Biochemist: The target is a pectinesterase inhibitor domain-containing protein: MVDIIKSKANTTLNKINQLIKGKQEPNQKEALNSCAGRYKAILVADVPKSVAALKQGDPKFAEDGANDAAVEANTCENGFKGKSPLSDQNIAMHDVAAITAAIVKQLL

The starting design is a 72-residue minibinder: MTIRERLVNVVRDFLIQVERVKGLPITKAFEKRMEAILKEYWKVFKRMSDEDVELLIEEVKELMEIKREKNQ

Modelled complex:
């Protein structure tokens, strides 16, 4: 269920790392570093939590993991205060995370 | 049939399986509720890339397999 979230997070994190290697204004670089941490958290916390929850038959925690991923994407976007270089990626992550949460919720 | 129509059909099958695993009959009320859910999901499905739609199809199928195994 969360493989699509994992795939989007990996792709987005690769783009964030490429942008960080370039020259960025200090505020842009700070926002990019925050986004890198958030997308890493999706990969190391939200995805494993959701996988474990589904295997244990506890879809509420899987829903929570997916919703957390959607929040992380929105928080990353908002950190650029309207000047995001990641809007397409953040919108795509939010969409797949939100629909995943909605589908998992049906198991409750 | 489009890839998004395939996704809708897979999710429909998932919702039916969930109802049956709960021991509930497939009523007209359930079917109406199910179609309303699919109509709302369509708003997101139509914005998703074809690649993401393909991935979601496979993930819903996997979820259906996990649920079936747990009930055996």
């Amino acid at each position: 269920m969360v493989d699509i979230i994992k795939s989007k997070a990996n792709t987005t994190l690769n783009k964030i790392n490429q942008l960080i290697k370039g020259k960025q204004e200090p505020n842009q670089k700070e926002a990019l570093n925050s986004c890198a941490g958030r997308y890493k958290a999706i990969l190391v916390a939200d995805v494993p939590k959701s996988v474990a929850a589904l295997k244990q038959g506890d879809p509420k925690f899987a829903e929570d993991g997916a919703n957390d991923a959607a929040v992380e994407a929105n928080t990353c976007e908002n950190g650029f205060k309207g000047k995001s270089p990641l809007s397409d990626q953040n919108i795509a992550m939010h969409d797949v995370a939100a629909i995943t949460a909605a589908i998992v919720k049906q198991l409750l | 049939m489009t890839i998004r129509e395939r996704l809708v059909n897979v999710v429909r099958d998932f919702l039916i399986q969930v109802e049956r695993v709960k021991g509930l009959p497939i009523t007209k009320a359930f079917e109406k509720r199910m179609e309303a859910i699919l109509k709302e999901y369509w708003k997101v499905f139509k914005r998703m890339s074809d690649e993401d739609v393909e991935l979601l199809i496979e993930e819903v199928k996997e979820l259906m397999e996990i649920k079936r195994e747990k009930n055996q």

Where do they meet?

Structural biologist: At a mostly helical site. The target's Ile99, Ile103 and Leu107 form a hydrophobic strip, joined by its N-terminus and the stretch from Leu54 to Gly57. All three binder helices contribute. Every structure and outcome here is computed, not measured.

Biochemist: What does Val60Leu do in the binder's third helix?

Structural biologist: Predicted affinity stays about level. Val60 grazes target Met1 and Ile103. Leucine settles against Met1, but binder Glu59 loses a hydrogen bond to target Val2, perhaps offsetting that gain. Valine stays.

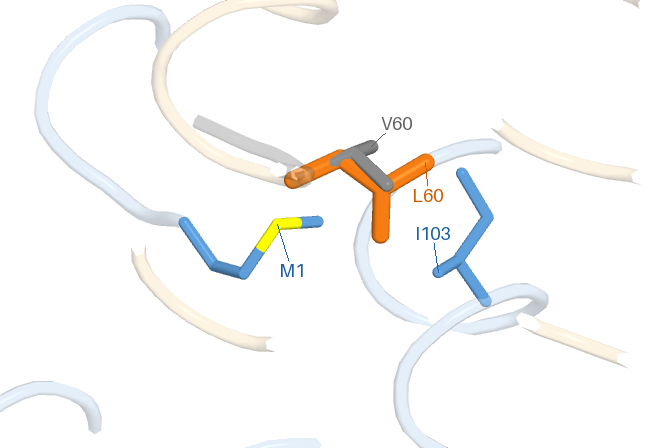
Val60Leu beside target Met1 and Ile103, with the old side chain gray, the new one orange and target residues blue. Here and below, any dashes link polar atoms that lie close in one sampled model; only those that persist from model to model count as bonds in the text.

Biochemist: And Phe45Asn, in the second helix?

Structural biologist: That mutant is a far poorer predicted binder. Phe45 rests on target Ile99, and a small polar amide probably cannot replace that hydrophobic cover. No reliable bound arrangement emerges, so its new contacts are unknown.

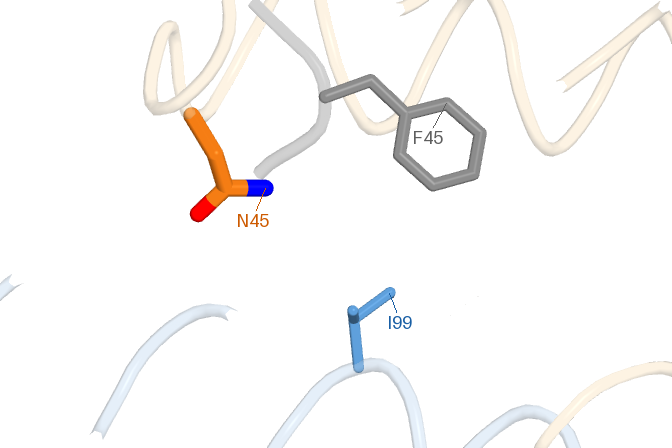
Phe45Asn laid onto the earlier design's pose, with target Ile99.

Biochemist: How about Leu15Phe, in the first helix?

Structural biologist: Computed binding goes down. Either side chain lies against target Gln106, but binder Tyr41 loses its hydrogen bond to that glutamine, and binder Leu63 leaves target Leu107. The bulkier ring may disturb the surrounding fit.

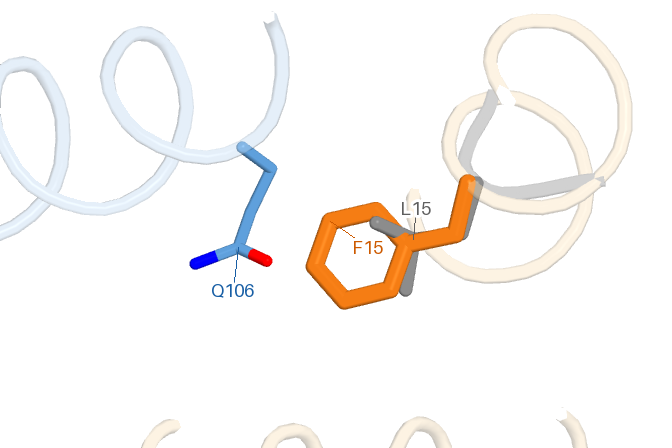
Leu15Phe next to target Gln106.

Biochemist: What happens with Tyr41Leu, in the second helix?

Structural biologist: Predicted affinity falls steeply. Tyrosine spans target Ile99, Ala102 and Ile103, and hydrogen bonds to Gln106 and the Ala102 backbone. Leucine reaches only Ile99, while binder Leu56 shifts from target Ile103 to Ile99. Hydrophobicity alone seems insufficient here.

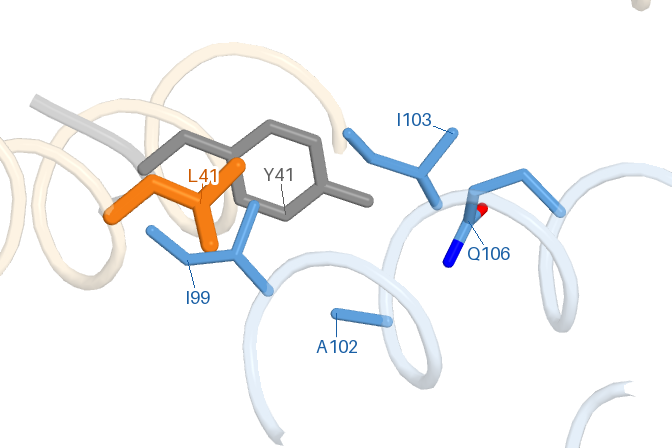
Tyr41Leu with target Ile99, Ala102, Ile103 and Gln106.

Biochemist: What about Leu55Met + Glu59Asn, in the third helix?

Structural biologist: The modelled interaction gets stronger, making this the best design so far. Leu55 touches target Ile4, whereas methionine also reaches Asp3 and Ser7. Asn59 keeps the glutamate's hydrogen bonds to the target backbone at Asp3 and Ile4, though not at Val2, and removes a negative charge near Asp3. Broader packing or reduced repulsion could each help, but their contributions can't be separated.

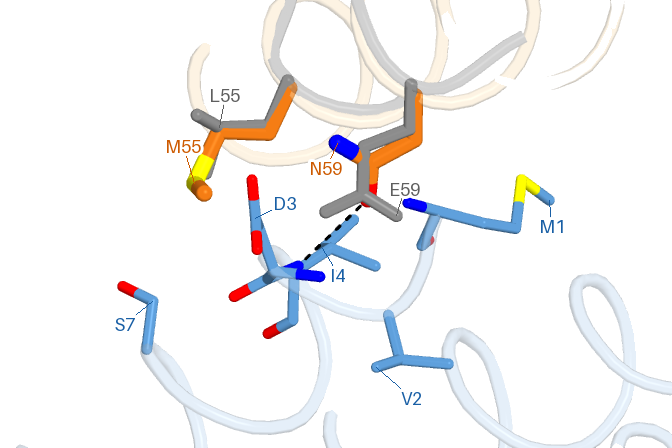
Leu55Met + Glu59Asn with target Met1, Val2, Asp3, Ile4 and Ser7.

Biochemist: On that background, what does Arg47Val do?

Structural biologist: The predicted effect is about neutral. Arg47, in the second helix, forms a salt bridge with target Asp95, which valine only brushes. The pair may earn little because water competes for both charges. Arginine is retained.

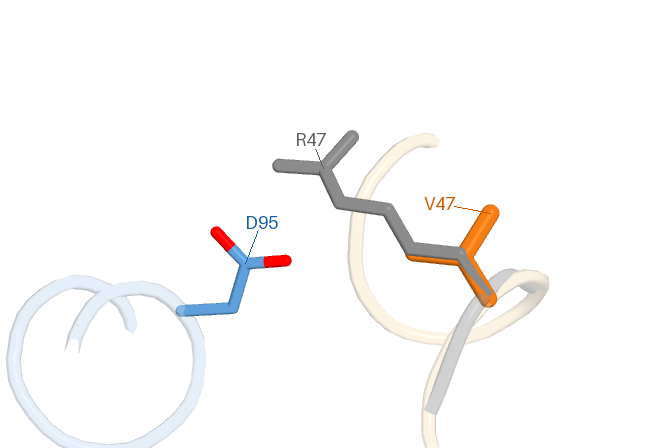
Arg47Val opposite target Asp95.

Biochemist: And Tyr41Glu?

Structural biologist: Computed binding goes down sharply. Glutamate touches only target Ile99, giving up the tyrosine's other packing and its hydrogen bonds. A carboxylate is probably a poor match for this largely nonpolar patch.

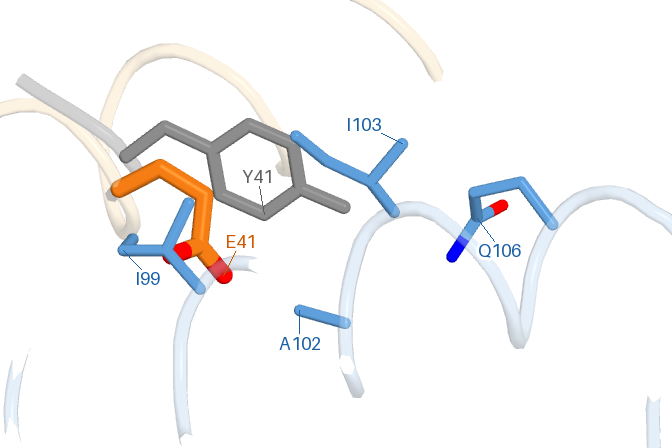
Tyr41Glu facing target Ile99, Ala102, Ile103 and Gln106.

Biochemist: What does Lys70Arg do, near the end of the third helix?

Structural biologist: It leaves predicted affinity essentially unchanged. Lysine skims target Lys55, Gln56 and Gly57. Arginine leans on Gly57, but that contact apparently adds little, and the mutation isn't kept.

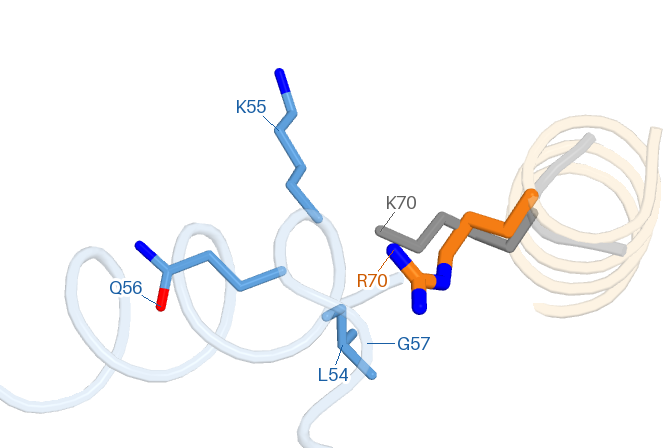
Lys70Arg near target Leu54, Lys55, Gln56 and Gly57.

Biochemist: And Lys70Gln?

Structural biologist: Predicted affinity rises. In place of lysine's glancing contacts, glutamine hydrogen bonds to the backbone of target Leu54 and Lys55. Backbone groups near a helix end often lack partners, and a neutral amide seems well placed to satisfy them. Gln70 joins the best design so far.

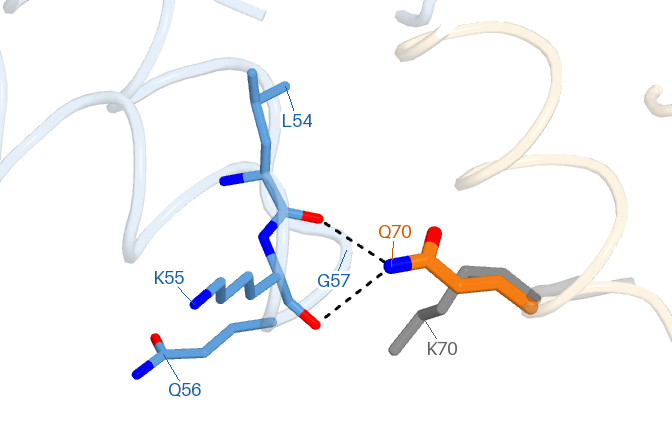
Lys70Gln near target Leu54, Lys55, Gln56 and Gly57.

Biochemist: How does Leu63Phe fare, in the same helix?

Structural biologist: It is a poorer predicted binder. Leucine sits among target Met1, Leu54 and Leu107. Phenylalanine keeps Leu54 but trades the others for Thr100, Ile103 and Val104, which apparently doesn't make up for the original fit.

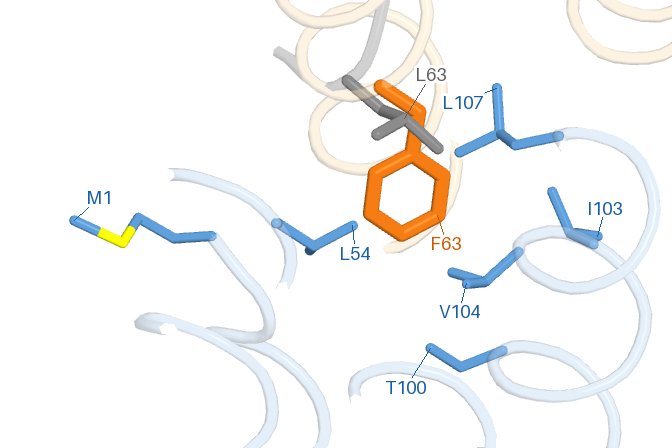
Leu63Phe among target Met1, Leu54, Thr100, Ile103, Val104 and Leu107.

Biochemist: And Leu63Ala?

Structural biologist: The modelled interaction gets weaker. Alanine retains target Met1 but cannot reach Leu54 or Leu107. Together with the phenylalanine result, this suggests that the position needs leucine's intermediate size and shape.

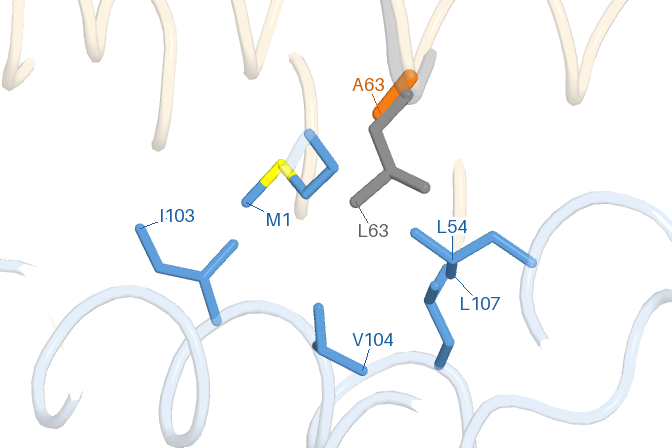
Leu63Ala with target Met1, Leu54, Ile103, Val104 and Leu107.

Biochemist: What comes of Lys22Met, in the first helix?

Structural biologist: Computed binding hardly moves. Lysine hydrogen bonds to the backbone of target Leu108, while methionine finds no lasting contact. That bond at the target's very end looks dispensable, though lysine stays.

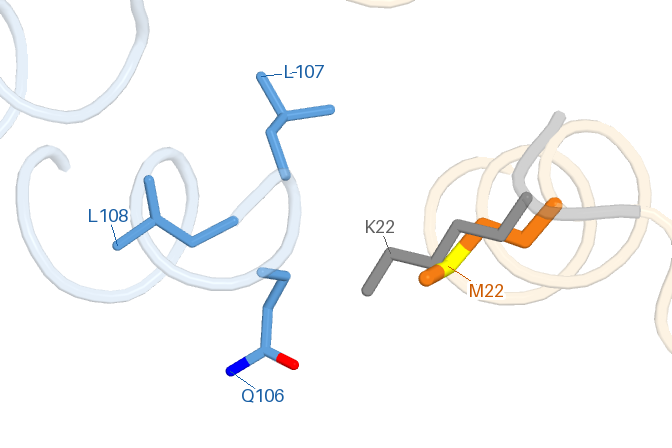
Lys22Met near target Gln106, Leu107 and Leu108.

Biochemist: What about Tyr41Phe?

Structural biologist: The modelled interaction is about as strong as before. Phenylalanine lacks the hydroxyl and its hydrogen bonds, yet still covers target Ile99, Ala102 and Ile103. That points to the aromatic ring as the part that matters. Tyrosine is carried forward.

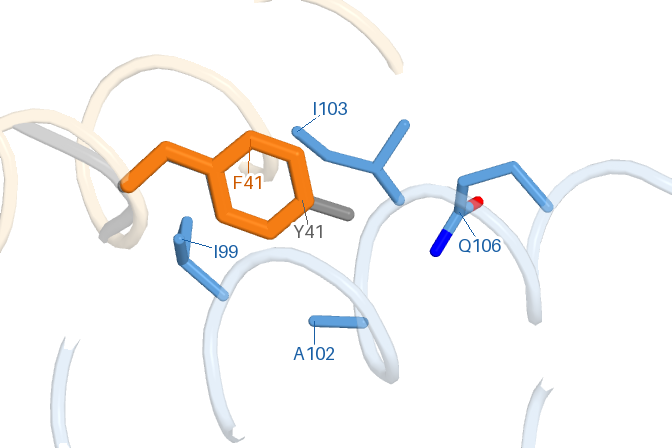
Tyr41Phe against target Ile99, Ala102, Ile103 and Gln106.

Biochemist: And Lys67His, in the third helix?

Structural biologist: The predicted effect is positive, and His67 enters the best design so far. Both residues rest on target Leu107. Meanwhile, binder Val18 loosens from that leucine and binder Lys22 loses its bond to target Leu108. A compact ring might suit the leucine better, but the contacts don't explain the gain.

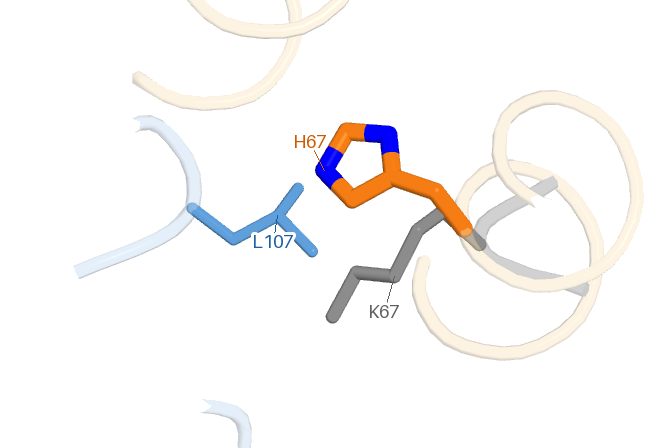
Lys67His beside target Leu107.

Biochemist: What does Tyr41Arg give?

Structural biologist: A much poorer predicted binder. Of the tyrosine's target partners, arginine keeps only Ile99, and binder Leu56 slips off target Ile103, as it does with leucine or glutamate at position 41. Length apparently cannot substitute for an aromatic face.

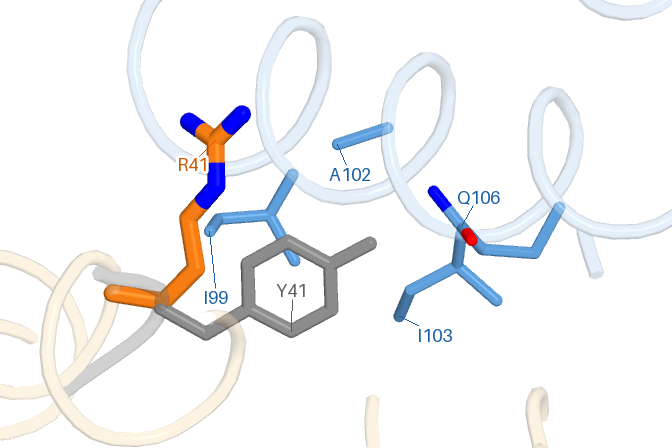
Tyr41Arg with target Ile99, Ala102, Ile103 and Gln106.

Biochemist: How about Val60Ile?

Structural biologist: There is no real change in computed binding. Both side chains lie against target Ile103, and the extra carbon finds no new partner. Valine remains, although modestly larger aliphatic residues seem tolerated.

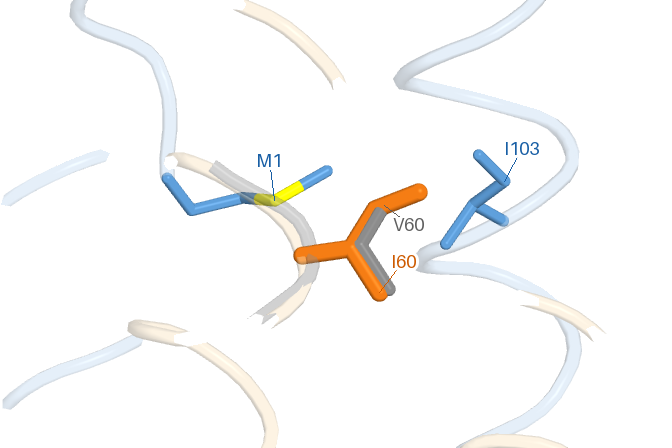
Val60Ile beside target Met1 and Ile103.

Biochemist: What happens with Arg47Ile + Ile66Pro?

Structural biologist: The modelled interaction gets far weaker. Ile47 forfeits the salt bridge to target Asp95, Pro66 loses a faint contact with target Leu54, and binder Gln70 loses its bond to target Lys55. Since valine is tolerated at 47, I suspect proline distorts the third helix, but neither mutation appears alone.

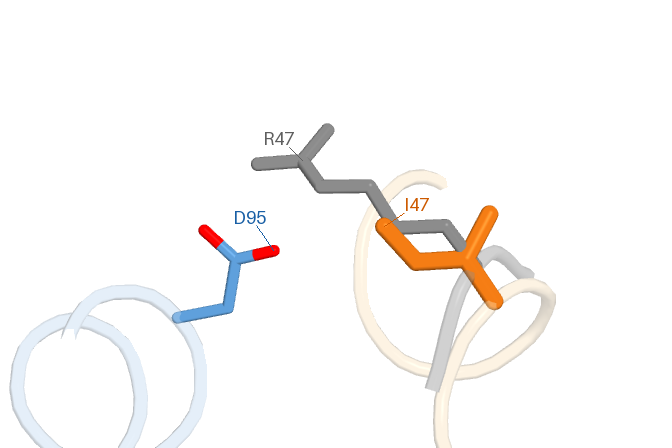
Arg47Ile opposite target Asp95.

Biochemist: And Val18Phe, in the first helix?

Structural biologist: Predicted affinity falls a long way. Valine lightly touches target Gln106 and Leu107. Phenylalanine presses on Leu107, while binder Phe14 loses contact with target Gln106. Crowding is plausible, though these small contact changes don't account for so large a drop.

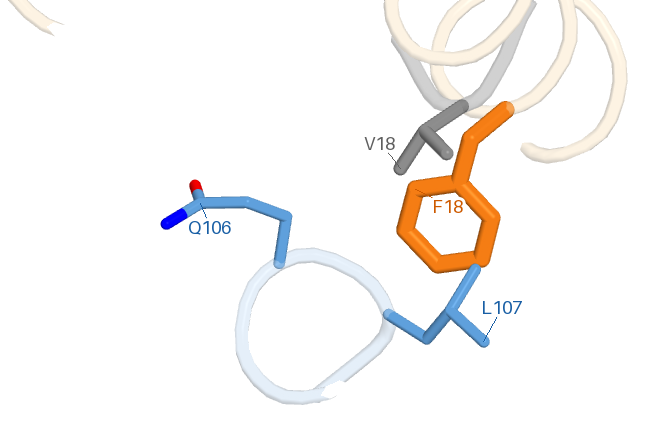
Val18Phe next to target Gln106 and Leu107.

Biochemist: What about Phe14Gln + Asn59Tyr?

Structural biologist: The predicted effect is strongly negative. Phe14, in the first helix, covers target Ile103, Gln106 and Leu107, whereas glutamine keeps only Leu107. Tyr59 abandons the backbone bonds to target Asp3 and Ile4, reaching Ile103 and bonding to the Thr100 backbone instead. Lost hydrophobic cover, a lost hold on the target's N-terminus, or both could be responsible.

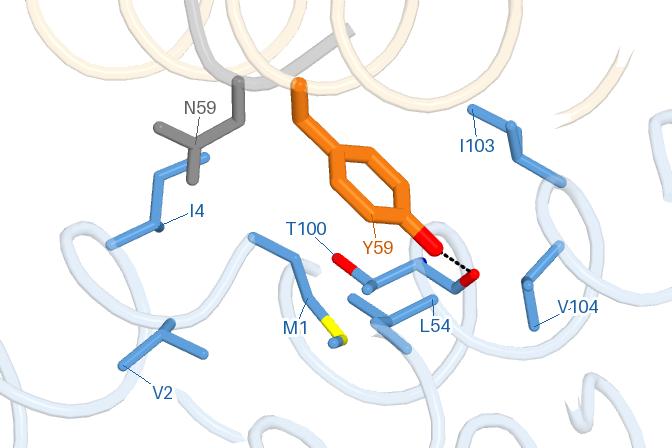
Asn59Tyr with target Met1, Val2, Ile4, Leu54, Thr100, Ile103 and Val104.

Biochemist: Which design ranks best overall?

Structural biologist: The one carrying Leu55Met + Glu59Asn + Lys67His + Lys70Gln, a far better predicted binder than the start, with a confidently modelled interface: MTIRERLVNVVRDFLIQVERVKGLPITKAFEKRMEAILKEYWKVFKRMSDEDVEMLIENVKELMEIHREQNQ

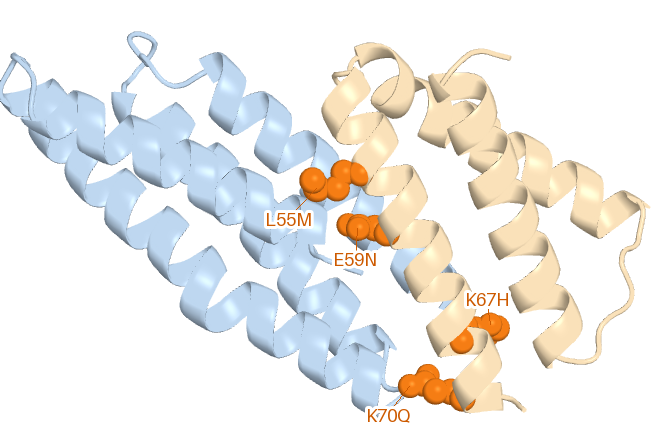
The whole final complex, with the target pale blue, the binder pale orange and side chains that differ from the start as orange spheres.

Biochemist: So what does this target want from a binder?

Structural biologist: The predictions favor well-fitted hydrophobic cover over the target's Ile99, Ala102, Ile103 and Leu107. On the binder, that means tyrosine or phenylalanine at 41, phenylalanine at 45, leucine at 63 and probably phenylalanine at 14. Around that core, they favor histidine at 67, glutamine at 70 to bond with the target backbone, and Met55 together with Asn59 against the target's N-terminal segment.

Binder positions 22, 47 and 60 look more forgiving. The predictions argue against nonaromatic residues at 41, a small polar residue at 45, bulky rings at 15, 18 or 63, shrinking 63 to alanine, and probably proline within the third helix.